The binder covers a patch of strands and neighboring loops on the (S)-ureidoglycine aminohydrolase cupin domain-containing protein from Agromyces. This surface mixes aromatic and charged side chains with exposed backbone. All structures and binding changes here are computed, and none is confirmed by measurement.

Target sequence: MSLAADYSPADLRDLALEPTGAPARVLAGDPQTAEHVLVAREGLEIGVWEVTPGEFASAKHGIGEVMQFLSGEGTITHADGSATRIAPGTVVALEPGWTGTWRVTATVRKVYTIFDAAAPADVDTAAAADADTPDAASETQRNTADI

Starting minibinder, 81 residues: SLSKEEMEKIFEKIKKFVKEKGLNIPEEVIKDLVEAIDNQGVDFDELTSDELEFVIKSFIKNAPDTGPAYFLEKYRKLQQQ

Modelled complex:
């Protein structure tokens, strides 16, 4: 009924999660996941998630994710080889198309928001010649929108 | 685990399936799904068309990276109710 909801740090820490099995692509160990959805709407989900120690591959295809860690230890290694240390309070934002790996050394709990990639705007209304494009659309090769 | 040849065969079958269903799924998602099927020991040849469709649609929409075994189990439980 309220137009607002809040979740204290203790609420998030203590929230019971439903098991969701191992990550899709385990690389080492036997990590297990669990989650509880707080908000679900078209194109948006907010929830709490856990994973136990292990290593797994991860990707964001057509969706992005912002997460803030509540507890745990580990590392997220990005496709360019750089790494983000998992620690309480850290925020990680992953744009659609991101790939990487997780190495979890102590059970990680996070609050996450996943969202659909932005819908394409009317993409070619501006092809009207903004600037240096003399002819419109000589489309000999298109490689445009692929999903 | 599956051999590379077996995984390639599954990849091509899923690619054909998504085309036939009119689903616009990038190839890299199909590759990730095939790896997940192998990793989690899902028997691809035992999946019905409806099971495969549910697994594909769920895999591309869900984060964190939840795997096909969970979605298959979830679907089968729903059918038993």

The binder's second helix lies against target residues Ala22 to Val26 and His61, while the loop after its third helix reaches target Trp49 and Ser58. Each design modifies the incumbent, the best design so far. Residues belong to the binder unless marked as the target's.

## Design 1

Q: What do V29L and N39Q do in the second helix?

A: Predicted binding is improved, and this design becomes the incumbent. Leu29 still meets target His61, and Gln39 retains the contact with target Arg25 and the hydrogen bond to target Val26's backbone. Phe59 newly touches target Ala24. The longer side chains may fit better, though neither can be credited alone.

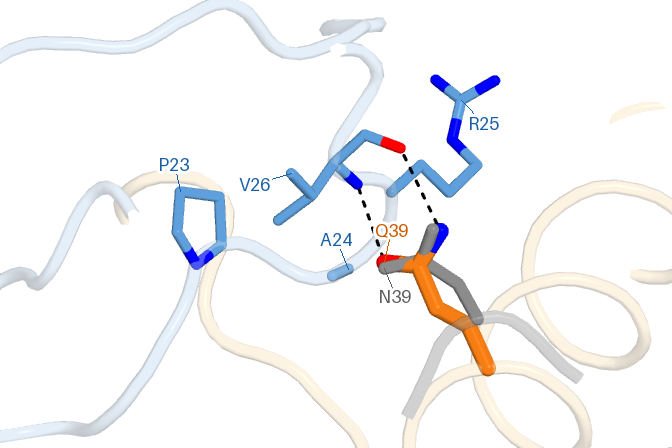
N39Q beside target Arg25 and Val26, with the old side chain gray, the new one orange and target residues blue. Throughout, dashed lines are the polar contacts of just the one model drawn; a bond that most other predictions lack is treated as absent in the text.

## Design 2

Q: How does the loop respond to P64H and T66D?

A: The predicted loss is large. Pro64 lies against target Trp49 and Tyr112, whereas His64 meets target Ala59 as the binder shifts. Asp66 sits near target Glu35, suggesting repulsion between acids.

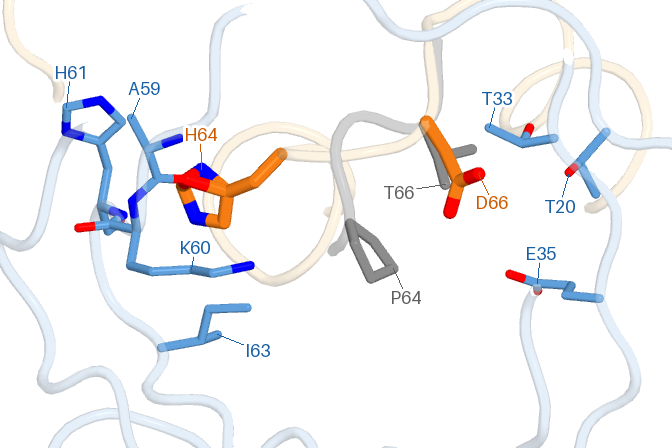
P64H and T66D near target Glu35 and Ala59, with the old binder overlaid on the new pose.

## Design 3

Q: What follows from L29F and D32E?

A: Predicted binding is reduced. Both residues still reach target His61, and Glu32 preserves the salt bridge to target Arg25. However, Glu35 and Gln39 stop resting against that arginine, so the added bulk may disturb the helix's fit.

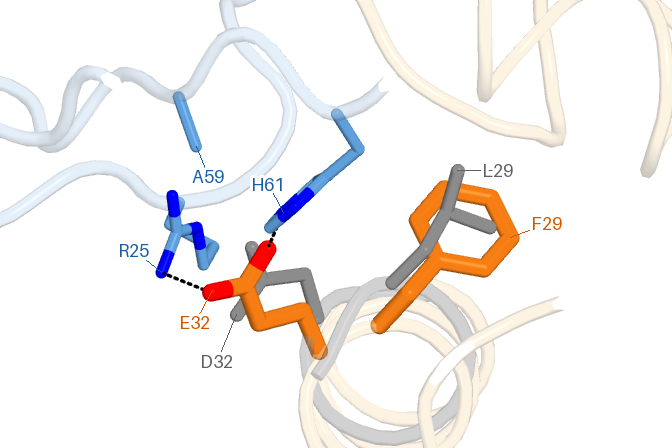
D32E and L29F with target Arg25 and His61.

## Design 4

Q: How do D32W, A36E and T66Y fare?

A: They are computed to be strongly unfavorable, and the binder cannot be placed reliably. Tryptophan cannot reproduce Asp32's salt bridge, and glutamate may crowd target Ala24, but the individual effects are unresolved.

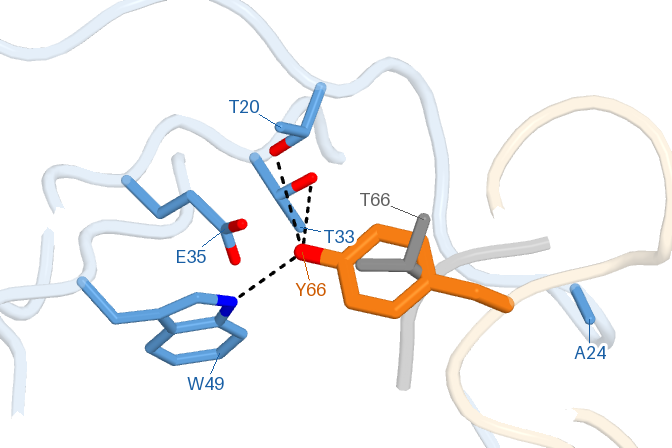
T66Y near target Thr20, Glu35 and Trp49.

## Design 5

Q: What about D32N with A36I?

A: This is a much poorer predicted binder, with no dependable pose. Asparagine removes the charge facing target Arg25, while isoleucine adds branching where Ala36 meets target Ala24. Either could be responsible.

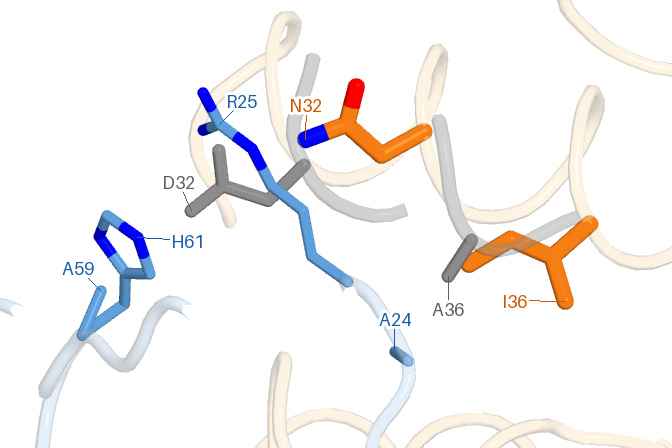
D32N and A36I beside target Ala24, Arg25 and His61.

## Design 6

Q: What is the effect of Q40R and I60M?

A: Predicted binding is sharply reduced. Gln40 hydrogen-bonds to the backbone of target Ala22 and Pro23, but Arg40 keeps only the latter bond. Met60, like isoleucine, merely grazes the target. Glutamine's amide may suit this exposed backbone better.

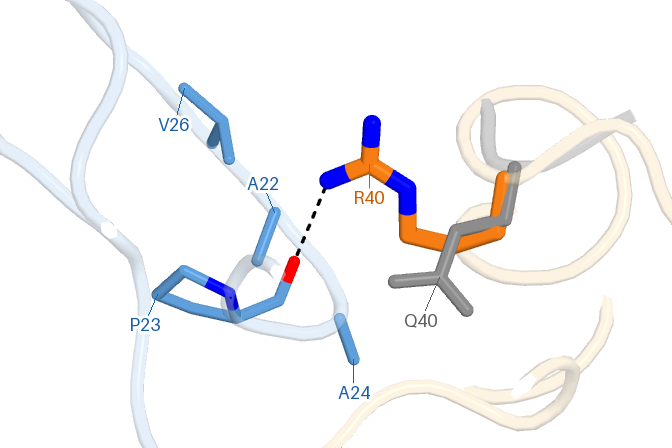
Q40R beside target Ala22, Pro23 and Ala24.

## Design 7

Q: What happens with D32V and E35W?

A: The pair is predicted to be very damaging, leaving the binder's placement uncertain. Both acids beside target Arg25 become hydrophobic, which probably deprives its positive charge of partners.

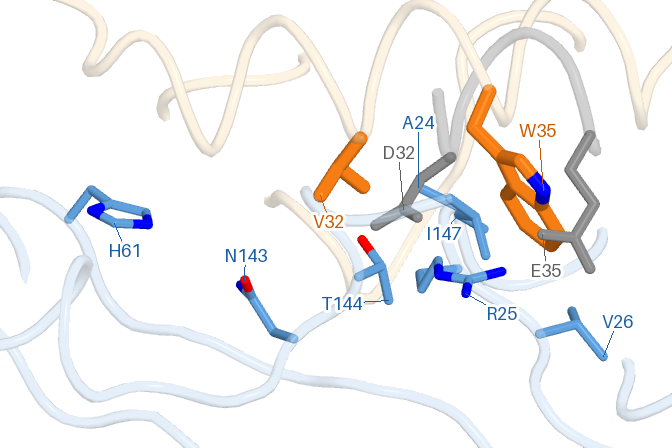
D32V and E35W near target Arg25 and His61.

## Design 8

Q: How do Q40L, N62R and Y70N compare with the incumbent?

A: They bring a large predicted loss. Leucine cannot make Gln40's side-chain hydrogen bonds, while Asn70 still touches target Thr20. Arg62 forms salt bridges with target Glu35 and Glu45, but the binder moves and Asp32 loses its bond to target His61. The new charge pairs apparently cannot compensate.

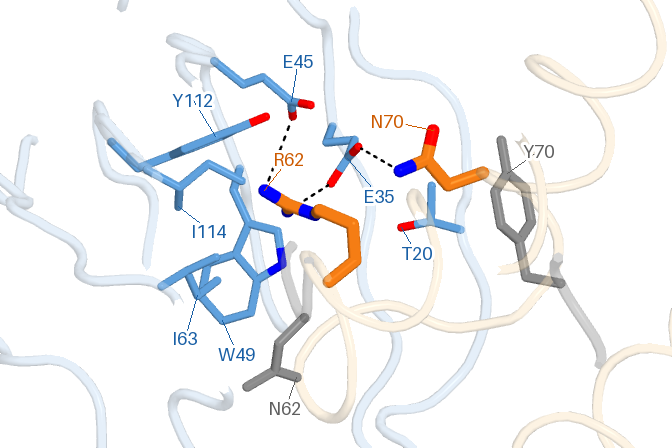
N62R and Y70N with target Thr20, Glu35 and Glu45.

## Design 9

Q: What comes of L29H, I60T and Y70K?

A: Predicted binding is greatly reduced. His29 still meets target His61, Thr60 brushes target Ile63, and Lys70 touches target Thr20. These essentially unchanged contacts do not explain the result.

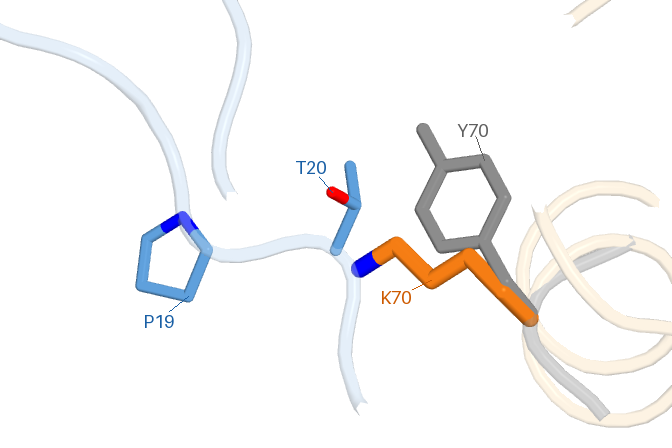
Y70K by target Pro19 and Thr20, with the old binder overlaid on the new pose.

## Design 10

Q: What do L29V, A63G and P64H do together?

A: Predicted binding is about unchanged, so the incumbent stays. His64 keeps proline's contacts with target Trp49 and Tyr112 and hydrogen-bonds to target Glu35 and Glu65. Gly63's backbone bonds to target Lys60, but Phe59 leaves target Ala24. Gains and losses may cancel.

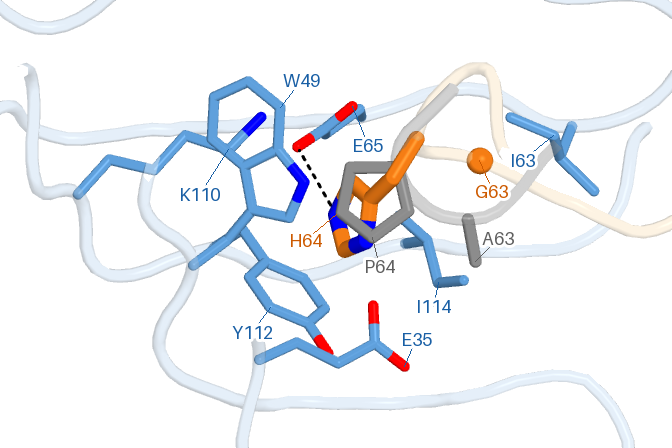
P64H and A63G among target Glu35, Trp49, Glu65 and Tyr112.

## Design 11

Q: Where do E35D, A36G and A63D lead?

A: They give a poorer predicted binder. Asp63 pairs with target Lys60 and Lys110 but also approaches the negative charge of target Glu65. Gly36 nearly loses touch with target Ala24, and Pro64 loses its backbone bond to target Trp49. These costs may outweigh the salt bridges.

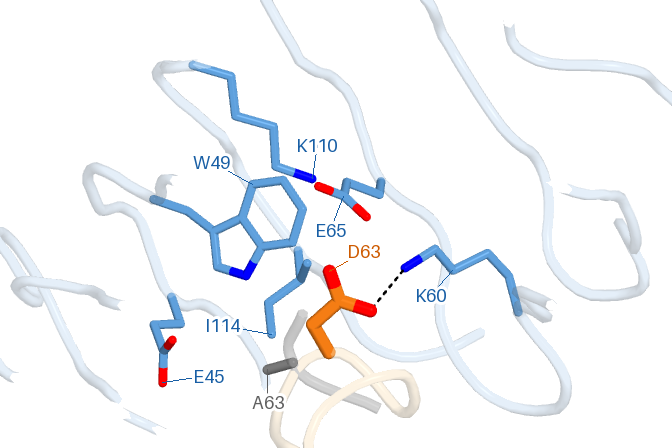
A63D near target Lys60, Glu65 and Lys110.

## Design 12

Q: How does L29Y combine with I60V?

A: The combination is computed to be unfavorable. Tyr29 stays against target His61 and Val60 remains peripheral, but the binder shifts and Pro64 parts from target Tyr112. As with phenylalanine, a ring at position 29 may be too bulky.

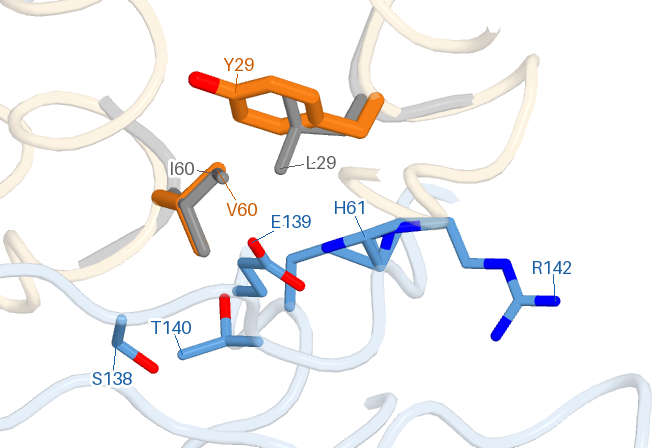
I60V and L29Y with target His61, the old binder overlaid on the new pose.

## Design 13

Q: What results from N62R, D65H and Y70M?

A: A large predicted loss follows. Asp65 hydrogen-bonds to target Ser58 and, backbone to backbone, to target Ala24. His65 instead bonds to target Glu65 and Lys110 and takes Pro64's place against target Trp49 and Tyr112. Arg62 again pairs with target acids in a shifted pose, suggesting that the loop's original seating matters more than these new contacts.

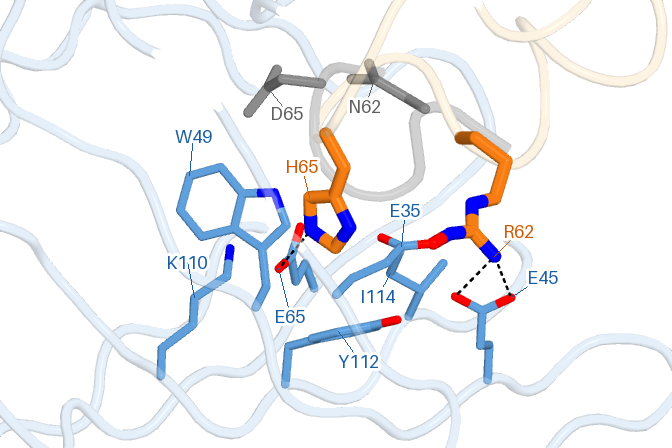
D65H and N62R among target Glu35, Glu45, Trp49 and Tyr112.

## Design 14

Q: How do A36S, N62S and P64H fare?

A: They are predicted to be tolerated, without displacing the incumbent. His64 again bonds to target Glu35 and Glu65, and the small Ser36 bonds to target Ala24's backbone. Possibly offsetting this, position 62 loses its bond to target Ala59, and Gln40 its bond to target Ala22.

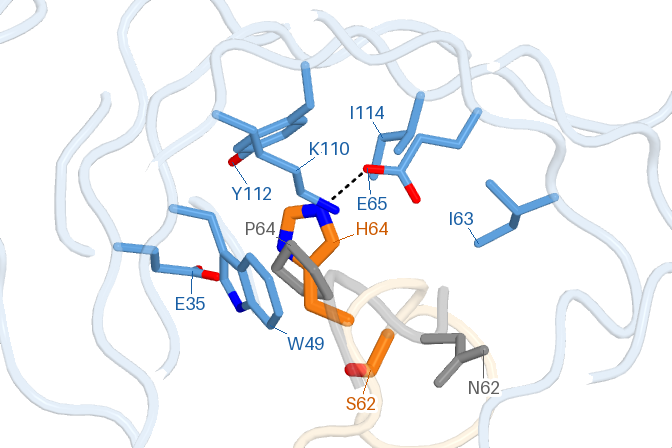
P64H and N62S near target Glu35, Trp49, Ile63 and Glu65.

## Design 15

Q: What is the outcome of E28H and Y70F?

A: Predicted binding is greatly reduced, and no trustworthy pose emerges. In the incumbent, Glu28 only skims target His61 and Tyr70 rests on target Thr20. The lost charge or hydroxyl might matter, but these contacts offer no clear explanation.

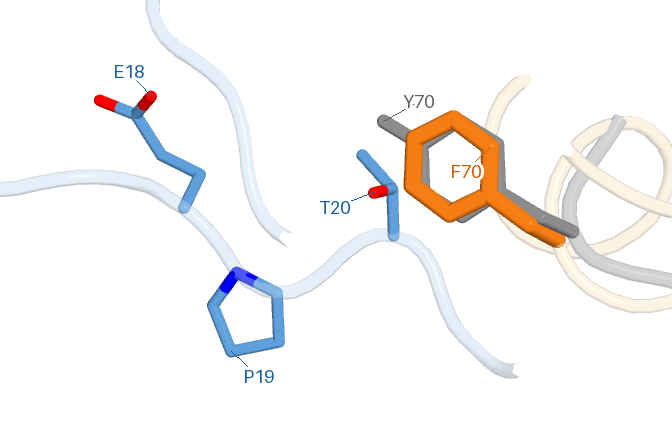
Y70F beside target Glu18, Pro19 and Thr20.

## Design 16

Q: What about Q39W, Q40L and K61A?

A: They are computed to be highly unfavorable, with the binding arrangement unresolved. Removing both glutamine amides plausibly breaks the helix's hydrogen bonds to the target backbone, though losing Lys61 may contribute.

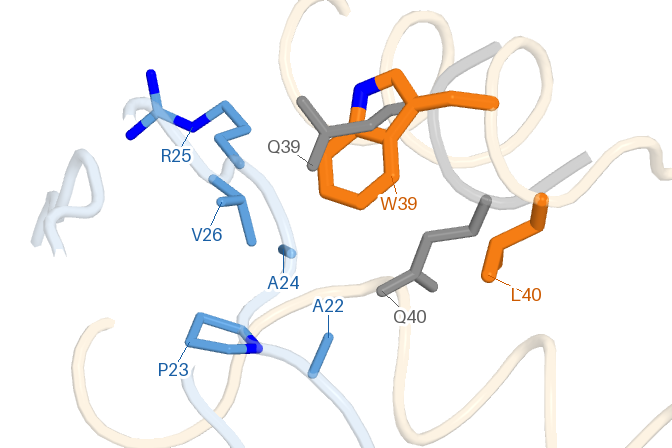
Q39W and Q40L along target Ala22 to Val26, with the variant overlaid on the earlier design's pose.

## Design 17

Q: What follows from L29A, I60Y and P64H?

A: The result is a predicted gain and a new incumbent. Where Ile60 hardly reaches the target, Tyr60 lies against target His61 and Gly62, and its backbone hydrogen-bonds to that of the glycine. Ala29 still touches target His61, and His64 again bonds to target Glu35 and Glu65. Earlier designs with P64H show no gain, so Tyr60 is a plausible contributor, but no design isolates it.

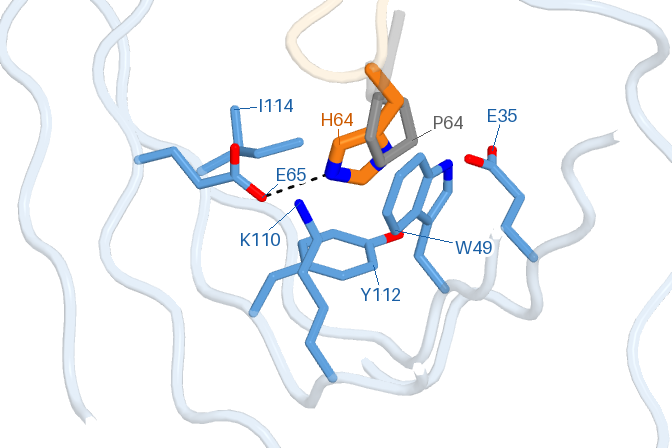
P64H among target Glu35, Trp49, Glu65 and Tyr112.

Design 17 is the overall best and a far better predicted binder than the start. It carries V29A, N39Q, I60Y and P64H relative to that sequence.

Final sequence: SLSKEEMEKIFEKIKKFVKEKGLNIPEEAIKDLVEAIDQQGVDFDELTSDELEFVIKSFYKNAHDTGPAYFLEKYRKLQQQ

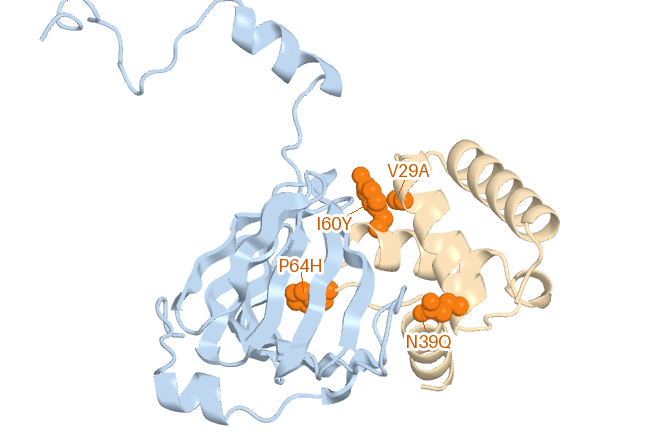
The final complex, with the target pale blue, the binder pale orange and side chains that differ from the start as orange spheres.

Along the second helix, the predictions favor Asp32 and Glu35 as acidic partners for target Arg25, with glutamines at 39 and 40 bonding to exposed target backbone. They also favor alanine or serine at 36 and an aliphatic side chain at 29.

Beyond that helix, the best predicted arrangement has Tyr60 against target His61 and Gly62, Lys61 paired with target Asp116, and Tyr70 on target Thr20. In the loop, position 63 stays small, His64 meets both aromatic and acidic target residues, and Asp65 bonds to target Ala24 and Ser58.

Because replacements come in groups, the cautions are inferences. The predictions argue against removing the charge at 32 or the amide at 40, placing rings at 29 or bulk at 36, introducing acids at 63 or 66, and replacing Tyr70. They also disfavor new salt bridges that come at the cost of the binder's established seating.